# Interface mutations in an Fv against an F5/8 type C domain

The target is an F5/8 type C domain-containing protein from Sphingobacteriaceae, possibly represented by a single domain. The site spans strands, loops and the C-terminal tail.

Target sequence: MQLSFPSPQQVASYTLTSGGDAPGRDPKDWKFSGSTDGTTWVDLDTRTGETFSGRNLTKTYSFKNKVLYNHYRISISAVGSGSLFQLSEWRLIEVPEEQQ

Starting antibody Fv: VH: QVQLVQSGGGVVQPGRSLKLSCLASGYTLSFFQQNWVKQRPGRGLEWIGRIYSYSGKPHYNQDFKDRFTISRDKSKNTLYLQMNSLRPEDTAVYYCARFSPHDITDWGQGTLVTVSS VL: DIQMTQSPSTLSASVGDRVTITCKASENIELWGSWYQQKPGKAPKLLIYGDNILQTGVPSRFSGSGSGTDFTLTISSLQPDDFATYYCGQDHSKSDTFGQGTKVEVK

Folding the sequences together gives this model.
């Protein structure tokens, strides 16, 4: 999953909201990455063994990032069970440079 | 490869001014925050300030705010430290340094400034 | 500003020793603590960020630990290349601060 911005943004947190059903489809392992050019990617946040304790549950993931990127992506490498991945929502949260 | 190449140091008399330069290569200044750090001979590291990537606005350690100015020239990909009203305690090596996403990872080689009569 | 207090100021050790350096912050720095190594005539080098995350290319004998205000750098088995000065740092506040340094010397 990727979002691109016309001007560079400093993203230091994101939310993931679990699906309405099928908890085995929840994301478990992933990398959140940024890029200035859309081709070279920098790992910003790596999560392993994550769980969602409910349906349509929103969890916030915060990390340190002092860099402006035009592109952000999340790469899911494992789910709770099986091979299908599902989310209800994900959101990127930008921060003012002066708060980091 | 990211490199920060520093210049502009030297020996100056008290009360004079000096402008240090830090030429960046392998990246564009406006995506990253840059810093200046002071180290007196045989002493620890002292953060002078940073310049924010998007706004280009500086933020200073209060001990330096009145005499030192951080600036950049985006067309030359160069960071500057203007030092005014120099004192003997300003004798130090001065580093420019870049934040990576997580912390300060890329440092210049350092520039020696000696303030002596 | 957040004060960072390192101890000890100087530490004498032999190759193979386990070395521990501590840093205390004047307030909670959450996940914004760092450790740097500096050798004479060289710029500092980042070792640890996010309190306990090893920077790429740093040997696994280095580790960081800590919670809240108390942080520790550990070298599990000191090597000849590890005789240097070490600084803790923080950038949780808008003004970065460093500890005063710990010089690790040959015993």
């Amino acid at each position: 999953m990727q979002l691109s911005f016309p001007s560079p943004q400093q993203v230091a947190s994101y939310t993931l909201t679990s699906g309405g059903d099928a908890p085995g489809r929840d994301p478990k392992d992933w990398k959140f990455s940024g890029s200035t050019d859309g081709t070279t990617w920098v790992d910003l946040d790596t999560r392993t063994g994550e769980t969602f304790s409910g349906r349509n549950l929103t969890k916030t993931y915060s990390f340190k990032n002092k860099v402006l990127y035009n592109h952000y992506r999340i790469s899911i490498s494992a789910v709770g069970s099986g091979s299908l991945f599902q989310l209800s929502e994900w959101r990127l949260i930008e921060v003012p440079e002066e708060q980091q | 490869q990211v490199q920060l190449v520093q210049s502009g140091g030297g020996v100056v008399q008290p009360g004079r001014s000096l402008k240090l330069s830090c030429l960046a290569s392998g990246y564009t200044l406006s995506f990253f925050q840059q810093n200046w750090v002071k180290q007196r001979p045989g002493r620890g590291l002292e953060w002078i300030g940073r310049i924010y990537s998007y706004s280009g606005k500086p933020h200073y350690n209060q001990d330096f705010k009145d005499r030192f100015t951080i600036s950049r020239d985006k067309s030359k990909n160069t960071l500057y430290l203007q030092m005014n009203s120099l004192r003997p305690e300003d004798t130090a090596v001065y580093y420019c340094a870049r934040f990576s996403p997580h912390d300060i990872t890329d440092w210049g080689q350092g520039t020696l400034v000696t303030v002596s009569s | 500003d957040i004060q960072m207090t390192q101890s000890p100021s100087t530490l004498s050790a032999s190759v193979g020793d386990r070395v521990t350096i501590t840093c205390k912050a004047s307030e909670n720095i959450e996940l914004w603590g760092s450790w740097y190594q500096q050798k004479p005539g060289k710029a500092p080098k980042l070792l640890i960020y996010g309190d306990n995350i090893l920077q790429t290319g740093v040997p696994s004998r280095f580790s960081g630990s800590g919670s809240g205000t108390d942080f520790t750098l550990t070298i599990s088995s000191l090597q000849p290349d590890d005789f240097a000065t070490y600084y803790c740092g923080q950038d949780h506040s808008k003004s970065d601060t460093f500890g005063q340094g710990t010089k690790v010397e040959v015993k």

Numbering is sequential within each chain. Binder residues are labelled VH or VL, and unlabelled residues are the target's. All structures and outcomes are computed rather than measured, so real binding may differ.

## VH P101Y + H102Y

In CDR-H3, VH Pro101 contacts Leu44, Asn65 and Val67 and pairs backbones with Lys66. VH His102 touches Leu44 and hydrogen-bonds to Lys64. The pair is flagged for a large predicted affinity loss and discarded.

The binder shifts, bringing both tyrosines against Val42 and breaking their positions' hydrogen bonds to Lys64 and Lys66. The rings probably cannot fit the original loop arrangement.

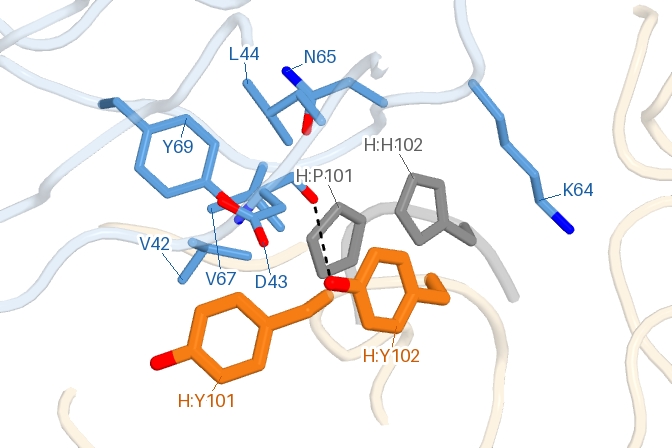
VH P101Y + H102Y near Val42, Leu44 and Lys64, with old side chains gray, new ones orange and target residues blue. In every panel, a dashed line is a polar contact in that particular model; only those that persist from model to model count as bonds in the text.

## VH F31Y + F32Y

In CDR-H1, VH Phe31 rests against Pro8, Thr36 and Leu68, and VH Phe32 against Val67. Assuming the binder acquires both tyrosines, the complex is predicted to be more stable. This variant becomes the baseline.

The ring contacts persist, and VH Tyr31 adds a hydrogen bond to Asn70. Its hydroxyl plausibly helps, although the mutations are not tested separately.

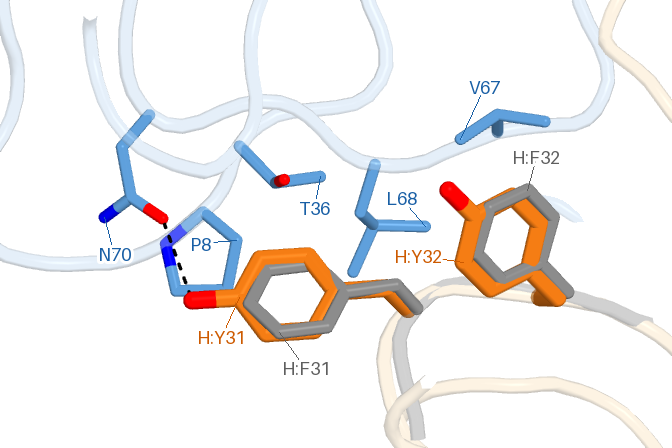
VH F31Y + F32Y with Pro8, Thr36, Val67, Leu68 and Asn70.

## VH Q33R + S53D

VH Gln33 in CDR-H1 and VH Ser53 in CDR-H2 both hydrogen-bond to Glu97. After these mutations, the binder is expected to show a large affinity loss, so the baseline stands.

No reliable binding orientation emerges. Aspartate may repel Glu97, or arginine may sit unfavorably near Lys66.

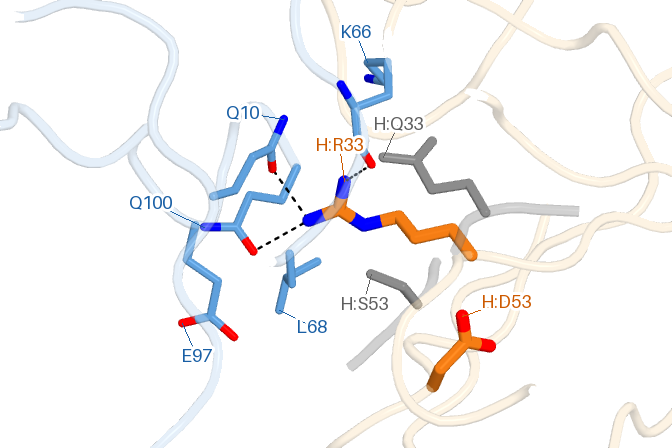
VH Q33R + S53D with Gln10, Lys66 and Glu97.

## VH P101D + VL D91E

VH Pro101 lies against Val42, Leu44, Asn65 and Val67, while VL Asp91 in CDR-L3 forms salt bridges with Lys64 and Lys66. Versus the baseline, predicted binding is far weaker, and neither mutation is kept.

VH Asp101 retains only Val42, and VL Glu91 trades the salt bridges for a backbone hydrogen bond with Lys66. Charge probably suits the nonpolar patch poorly, and the longer acid may misplace its carboxylate.

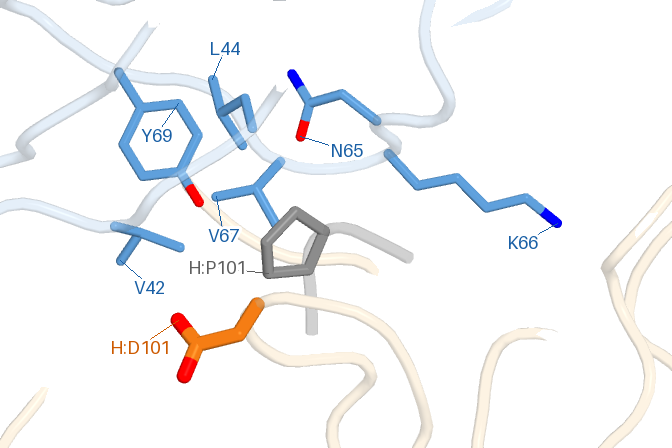
VH P101D beside Val42, Leu44, Asn65 and Val67.

## VH Q33H + H102W

VH Gln33 hydrogen-bonds to Glu97, and VH His102 makes a backbone hydrogen bond with Lys64. Modeling suggests that the variant retains about the same affinity, and the baseline is unchanged.

VH His33 reaches Gln10 and Gln100, while VH Trp102 keeps the backbone bond and touches Val42. Losses elsewhere, including VH Tyr31 packing against Leu68, may offset these additions.

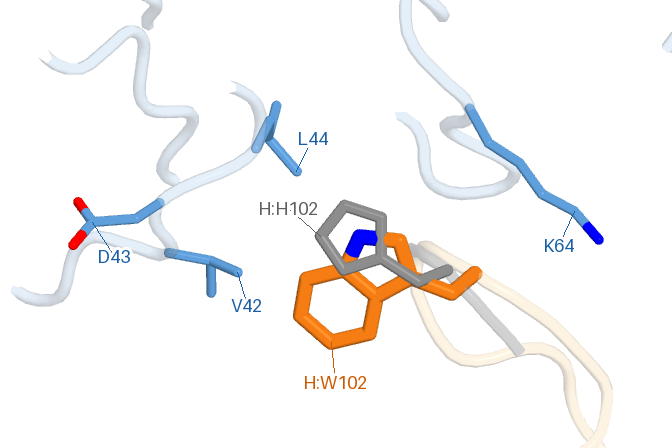
VH H102W with Val42, Asp43, Leu44 and Lys64.

## VH P101L + VL D91I

VH Pro101 occupies the patch around Leu44 and Val67, and VL Asp91 pairs with Lys64 and Lys66. The prediction flags a large affinity loss, and the variant is dropped.

Its placement on the target is uncertain. Isoleucine cannot balance the lysine charges and leucine lacks proline's backbone constraint, so either could contribute.

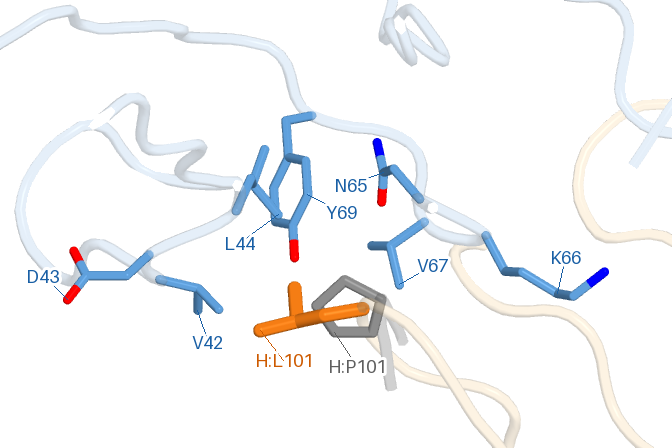
VH P101L overlaid on the baseline pose, near Leu44, Lys66 and Val67.

## VH F99W + D103E

In CDR-H3, VH Phe99 lies against Lys66, and VH Asp103 forms a salt bridge with Lys64. With both mutations, the complex is expected to be about as stable as before, and neither is adopted.

VH Trp99 contacts both lysines, and VH Glu103 preserves the salt bridge. These positions appear to tolerate larger side chains of similar chemistry.

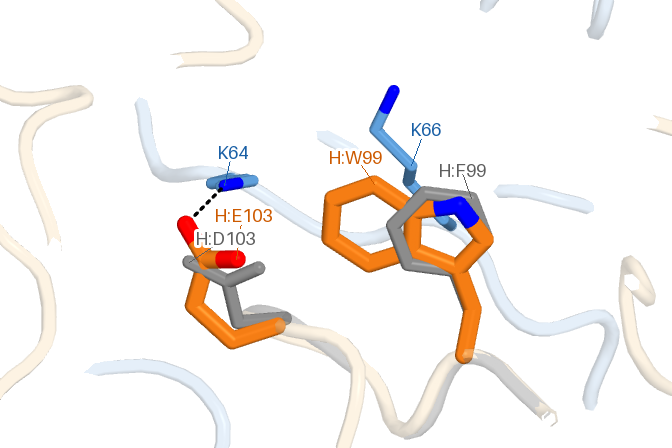
VH F99W + D103E beside Lys64 and Lys66.

## VH Y32Q + S100T

VH Tyr32 covers Val67, while VH Ser100 in CDR-H3 only grazes Lys66 and Val67. After the change, predicted affinity falls far below that of the baseline, which stays.

Local contacts look similar and do not explain so large a loss. Elsewhere, VH Tyr31 loses its Asn70 hydrogen bond, so removing the ring or adding a branched residue may disturb the loops.

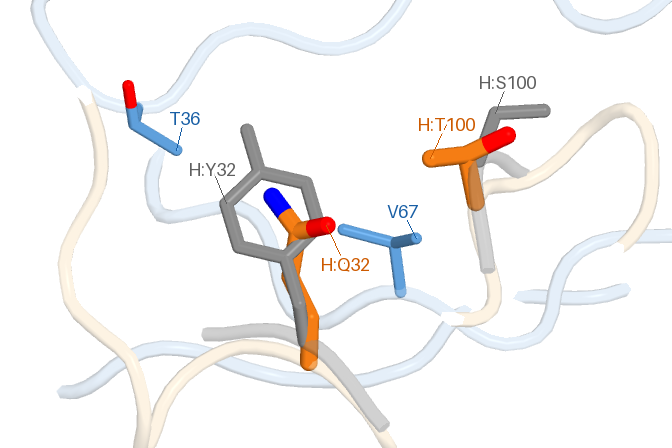
VH Y32Q + S100T with Thr36 and Val67.

## VH H102E + VL K94L

VH His102 bonds through its backbone to Lys64, and VL Lys94 in CDR-L3 touches Glu98. Against the baseline, modeled binding is far weaker, and the pair is rejected.

No dependable pose is available to explain the result. One possibility is repulsion between VH Glu102 and nearby Asp43.

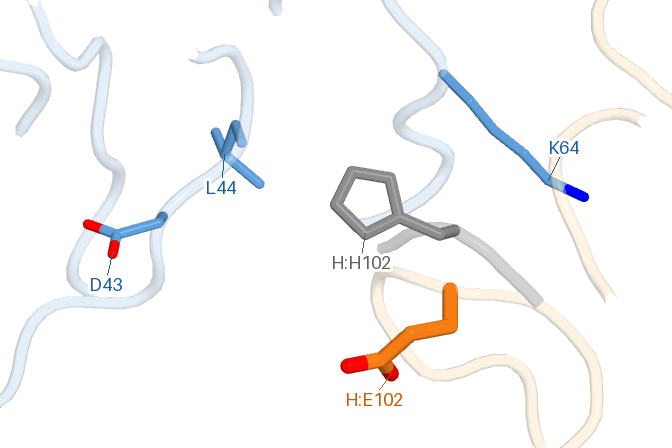
VH H102E with Asp43, Leu44 and Lys64.

## VH Y52R + F99E

VH Tyr52 in CDR-H2 contacts Glu97 and Glu98, and VH Phe99 contacts Lys66. Modeling suggests that the binder loses affinity, so the baseline is retained.

VH Arg52 engages Gln100 and VH Glu99 forms a salt bridge with Lys66, while CDR-H2 loses hydrogen bonds to Glu97. The new polar contacts may not compensate for the missing aromatic surfaces.

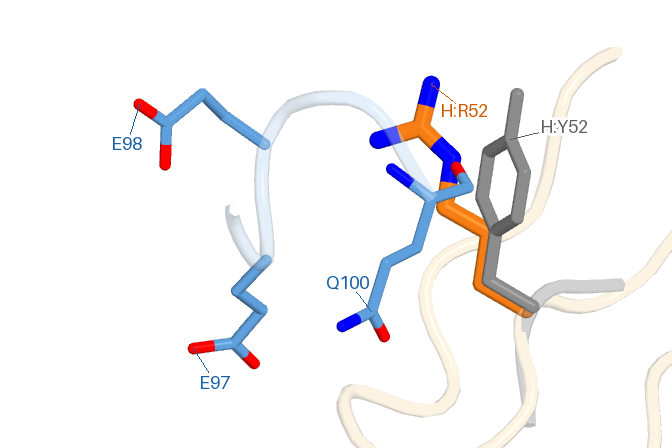
VH Y52R near Glu97, Glu98 and Gln100.

## VH Y31L + VL D91T

VH Tyr31 contacts Pro8, Thr36, Leu68 and Asn70, while VL Asp91 bridges Lys64 and Lys66. This variant is flagged for a large computed affinity loss and set aside.

The complex has no well-defined arrangement. Losing the tyrosine's ring and hydroxyl, the aspartate's charge, or both could account for this.

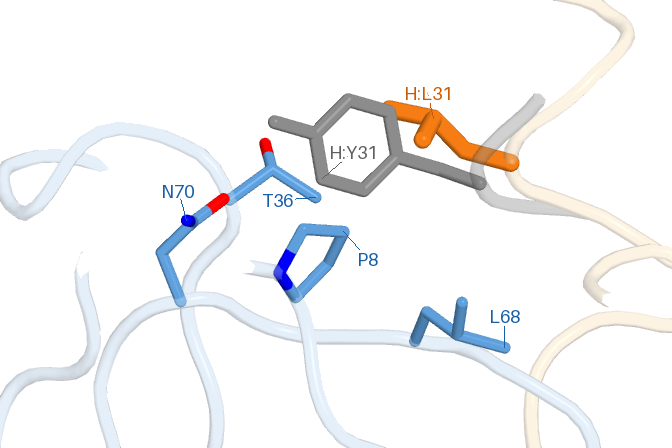
VH Y31L overlaid on the baseline pose, with Pro8, Thr36, Leu68 and Asn70.

## VL W32D + K94L

VL Trp32 in CDR-L1 leans against Lys64, and VL Lys94 against Glu98. Assuming both mutations are made, the complex is predicted to be more stable. The variant becomes the baseline.

VL Asp32 forms a salt bridge with Lys64, while VL Leu94 has no persistent target contact. CDR-H2 exchanges contacts at Glu97 and Glu98 for Gln100. Charge pairing is a plausible, though not isolated, cause. Tolerance of VL K94L here also points toward VH H102E in the earlier loss.

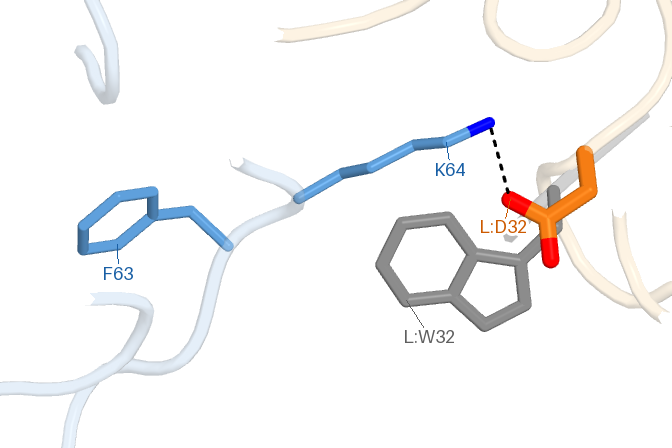
VL W32D beside Phe63 and Lys64.

## VH S100T + VL D32R

VH Ser100 lightly brushes Lys66 and Val67, and VL Asp32 pairs with Lys64. After these mutations, the binder is expected to lose much of its affinity, and the baseline holds.

The binder shifts, and VL Arg32 lies against Lys64 with its charge near Lys66. Repulsion is likely, but VH Thr100, still making little contact, appears in the earlier large loss with VH Y32Q and may contribute too.

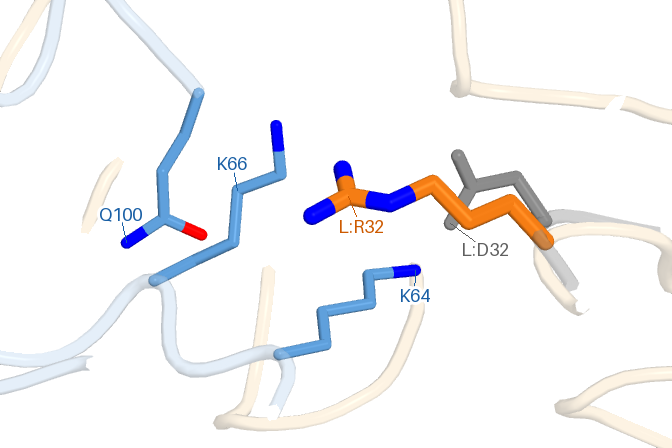
VL D32R with Lys64, Lys66 and Gln100.

## VH Y54L + S100G

VH Tyr54 in CDR-H2 rests on Leu68 and Gln100, while VH Ser100 skims Lys66 and Val67. Versus the baseline, predicted binding is stronger, and both mutations are carried forward.

The new residues keep the same partners, so contacts do not explain the gain. Leucine may fit better, or glycine may ease the CDR-H3 turn.

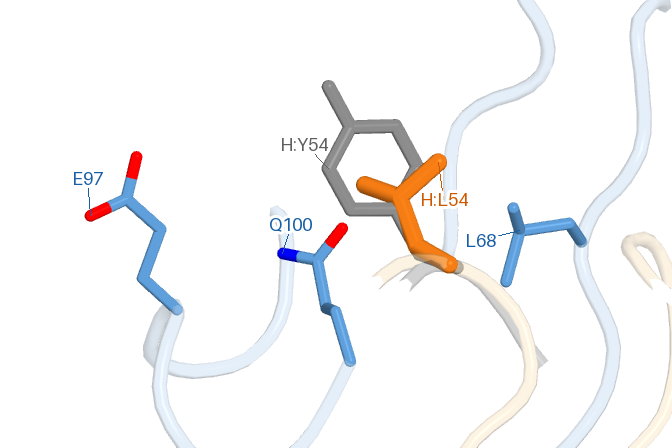
VH Y54L near Leu68, Glu97 and Gln100.

## VH Q33Y + H102Q

VH Gln33 now makes only marginal contact with Gln10, Lys66 and Gln99. VH His102 touches Lys64 and bonds to it through the backbone. Modeling suggests that the variant loses affinity, and it is not kept.

VH Tyr33 hydrogen-bonds to Gln10 and contacts Lys66 and Gln100, while VH Gln102 preserves the Lys64 interactions. However, VH Leu54 and VH Ser55 lose their hold on Gln100, suggesting that the new ring displaces the tail from CDR-H2.

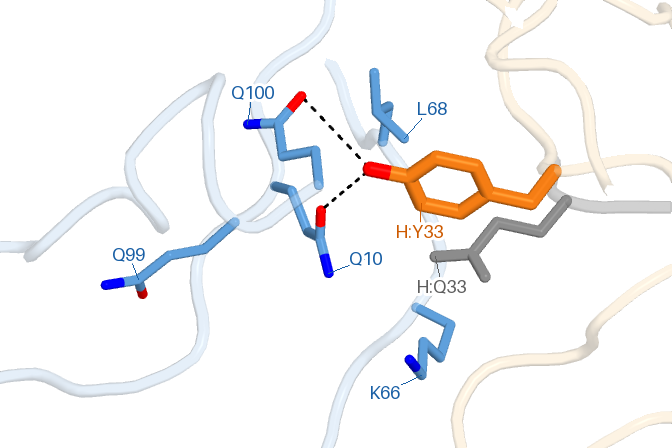
VH Q33Y with Gln10, Lys66, Gln99 and Gln100.

## Final design and target preferences

The best design combines VH F31Y + F32Y + Y54L + S100G with VL W32D + K94L. It is predicted to bind far better than the starting Fv, with a confidently modeled interface.

Final sequence: VH: QVQLVQSGGGVVQPGRSLKLSCLASGYTLSYYQQNWVKQRPGRGLEWIGRIYSLSGKPHYNQDFKDRFTISRDKSKNTLYLQMNSLRPEDTAVYYCARFGPHDITDWGQGTLVTVSS VL: DIQMTQSPSTLSASVGDRVTITCKASENIELDGSWYQQKPGKAPKLLIYGDNILQTGVPSRFSGSGSGTDFTLTISSLQPDDFATYYCGQDHSLSDTFGQGTKVEVK

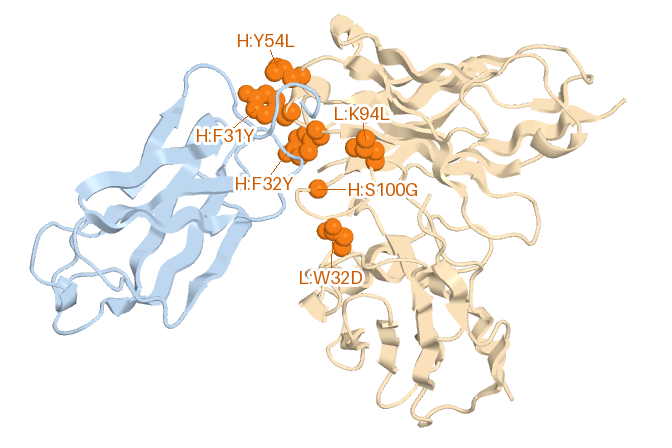
The final complex, with the target pale blue, the binder pale orange and side chains that differ from the start as orange spheres.

The predictions favor acidic residues facing Lys64 and Lys66, particularly VL Asp32 and VL Asp91, with an aromatic residue at VH 99. In CDR-H3 they favor VH Pro101 against Leu44 and Val67, preceded by glycine, with backbone hydrogen bonds to the lysines. VH Tyr31 supplies ring packing and a hydrogen bond to Asn70, and VH Tyr32 covers Val67. VH Tyr52, VH Leu54 and VH Ser55 hold the tail at Gln100.

Because mutations come in pairs, these individual preferences remain inferences. The predictions argue against replacing VH Pro101 or VL Asp91, adding positive charge near the lysines, or placing threonine at VH 100 or acids at VH 53 and VH 102. New contacts appear to offer little when they cost established ones along Lys64 to Asn70.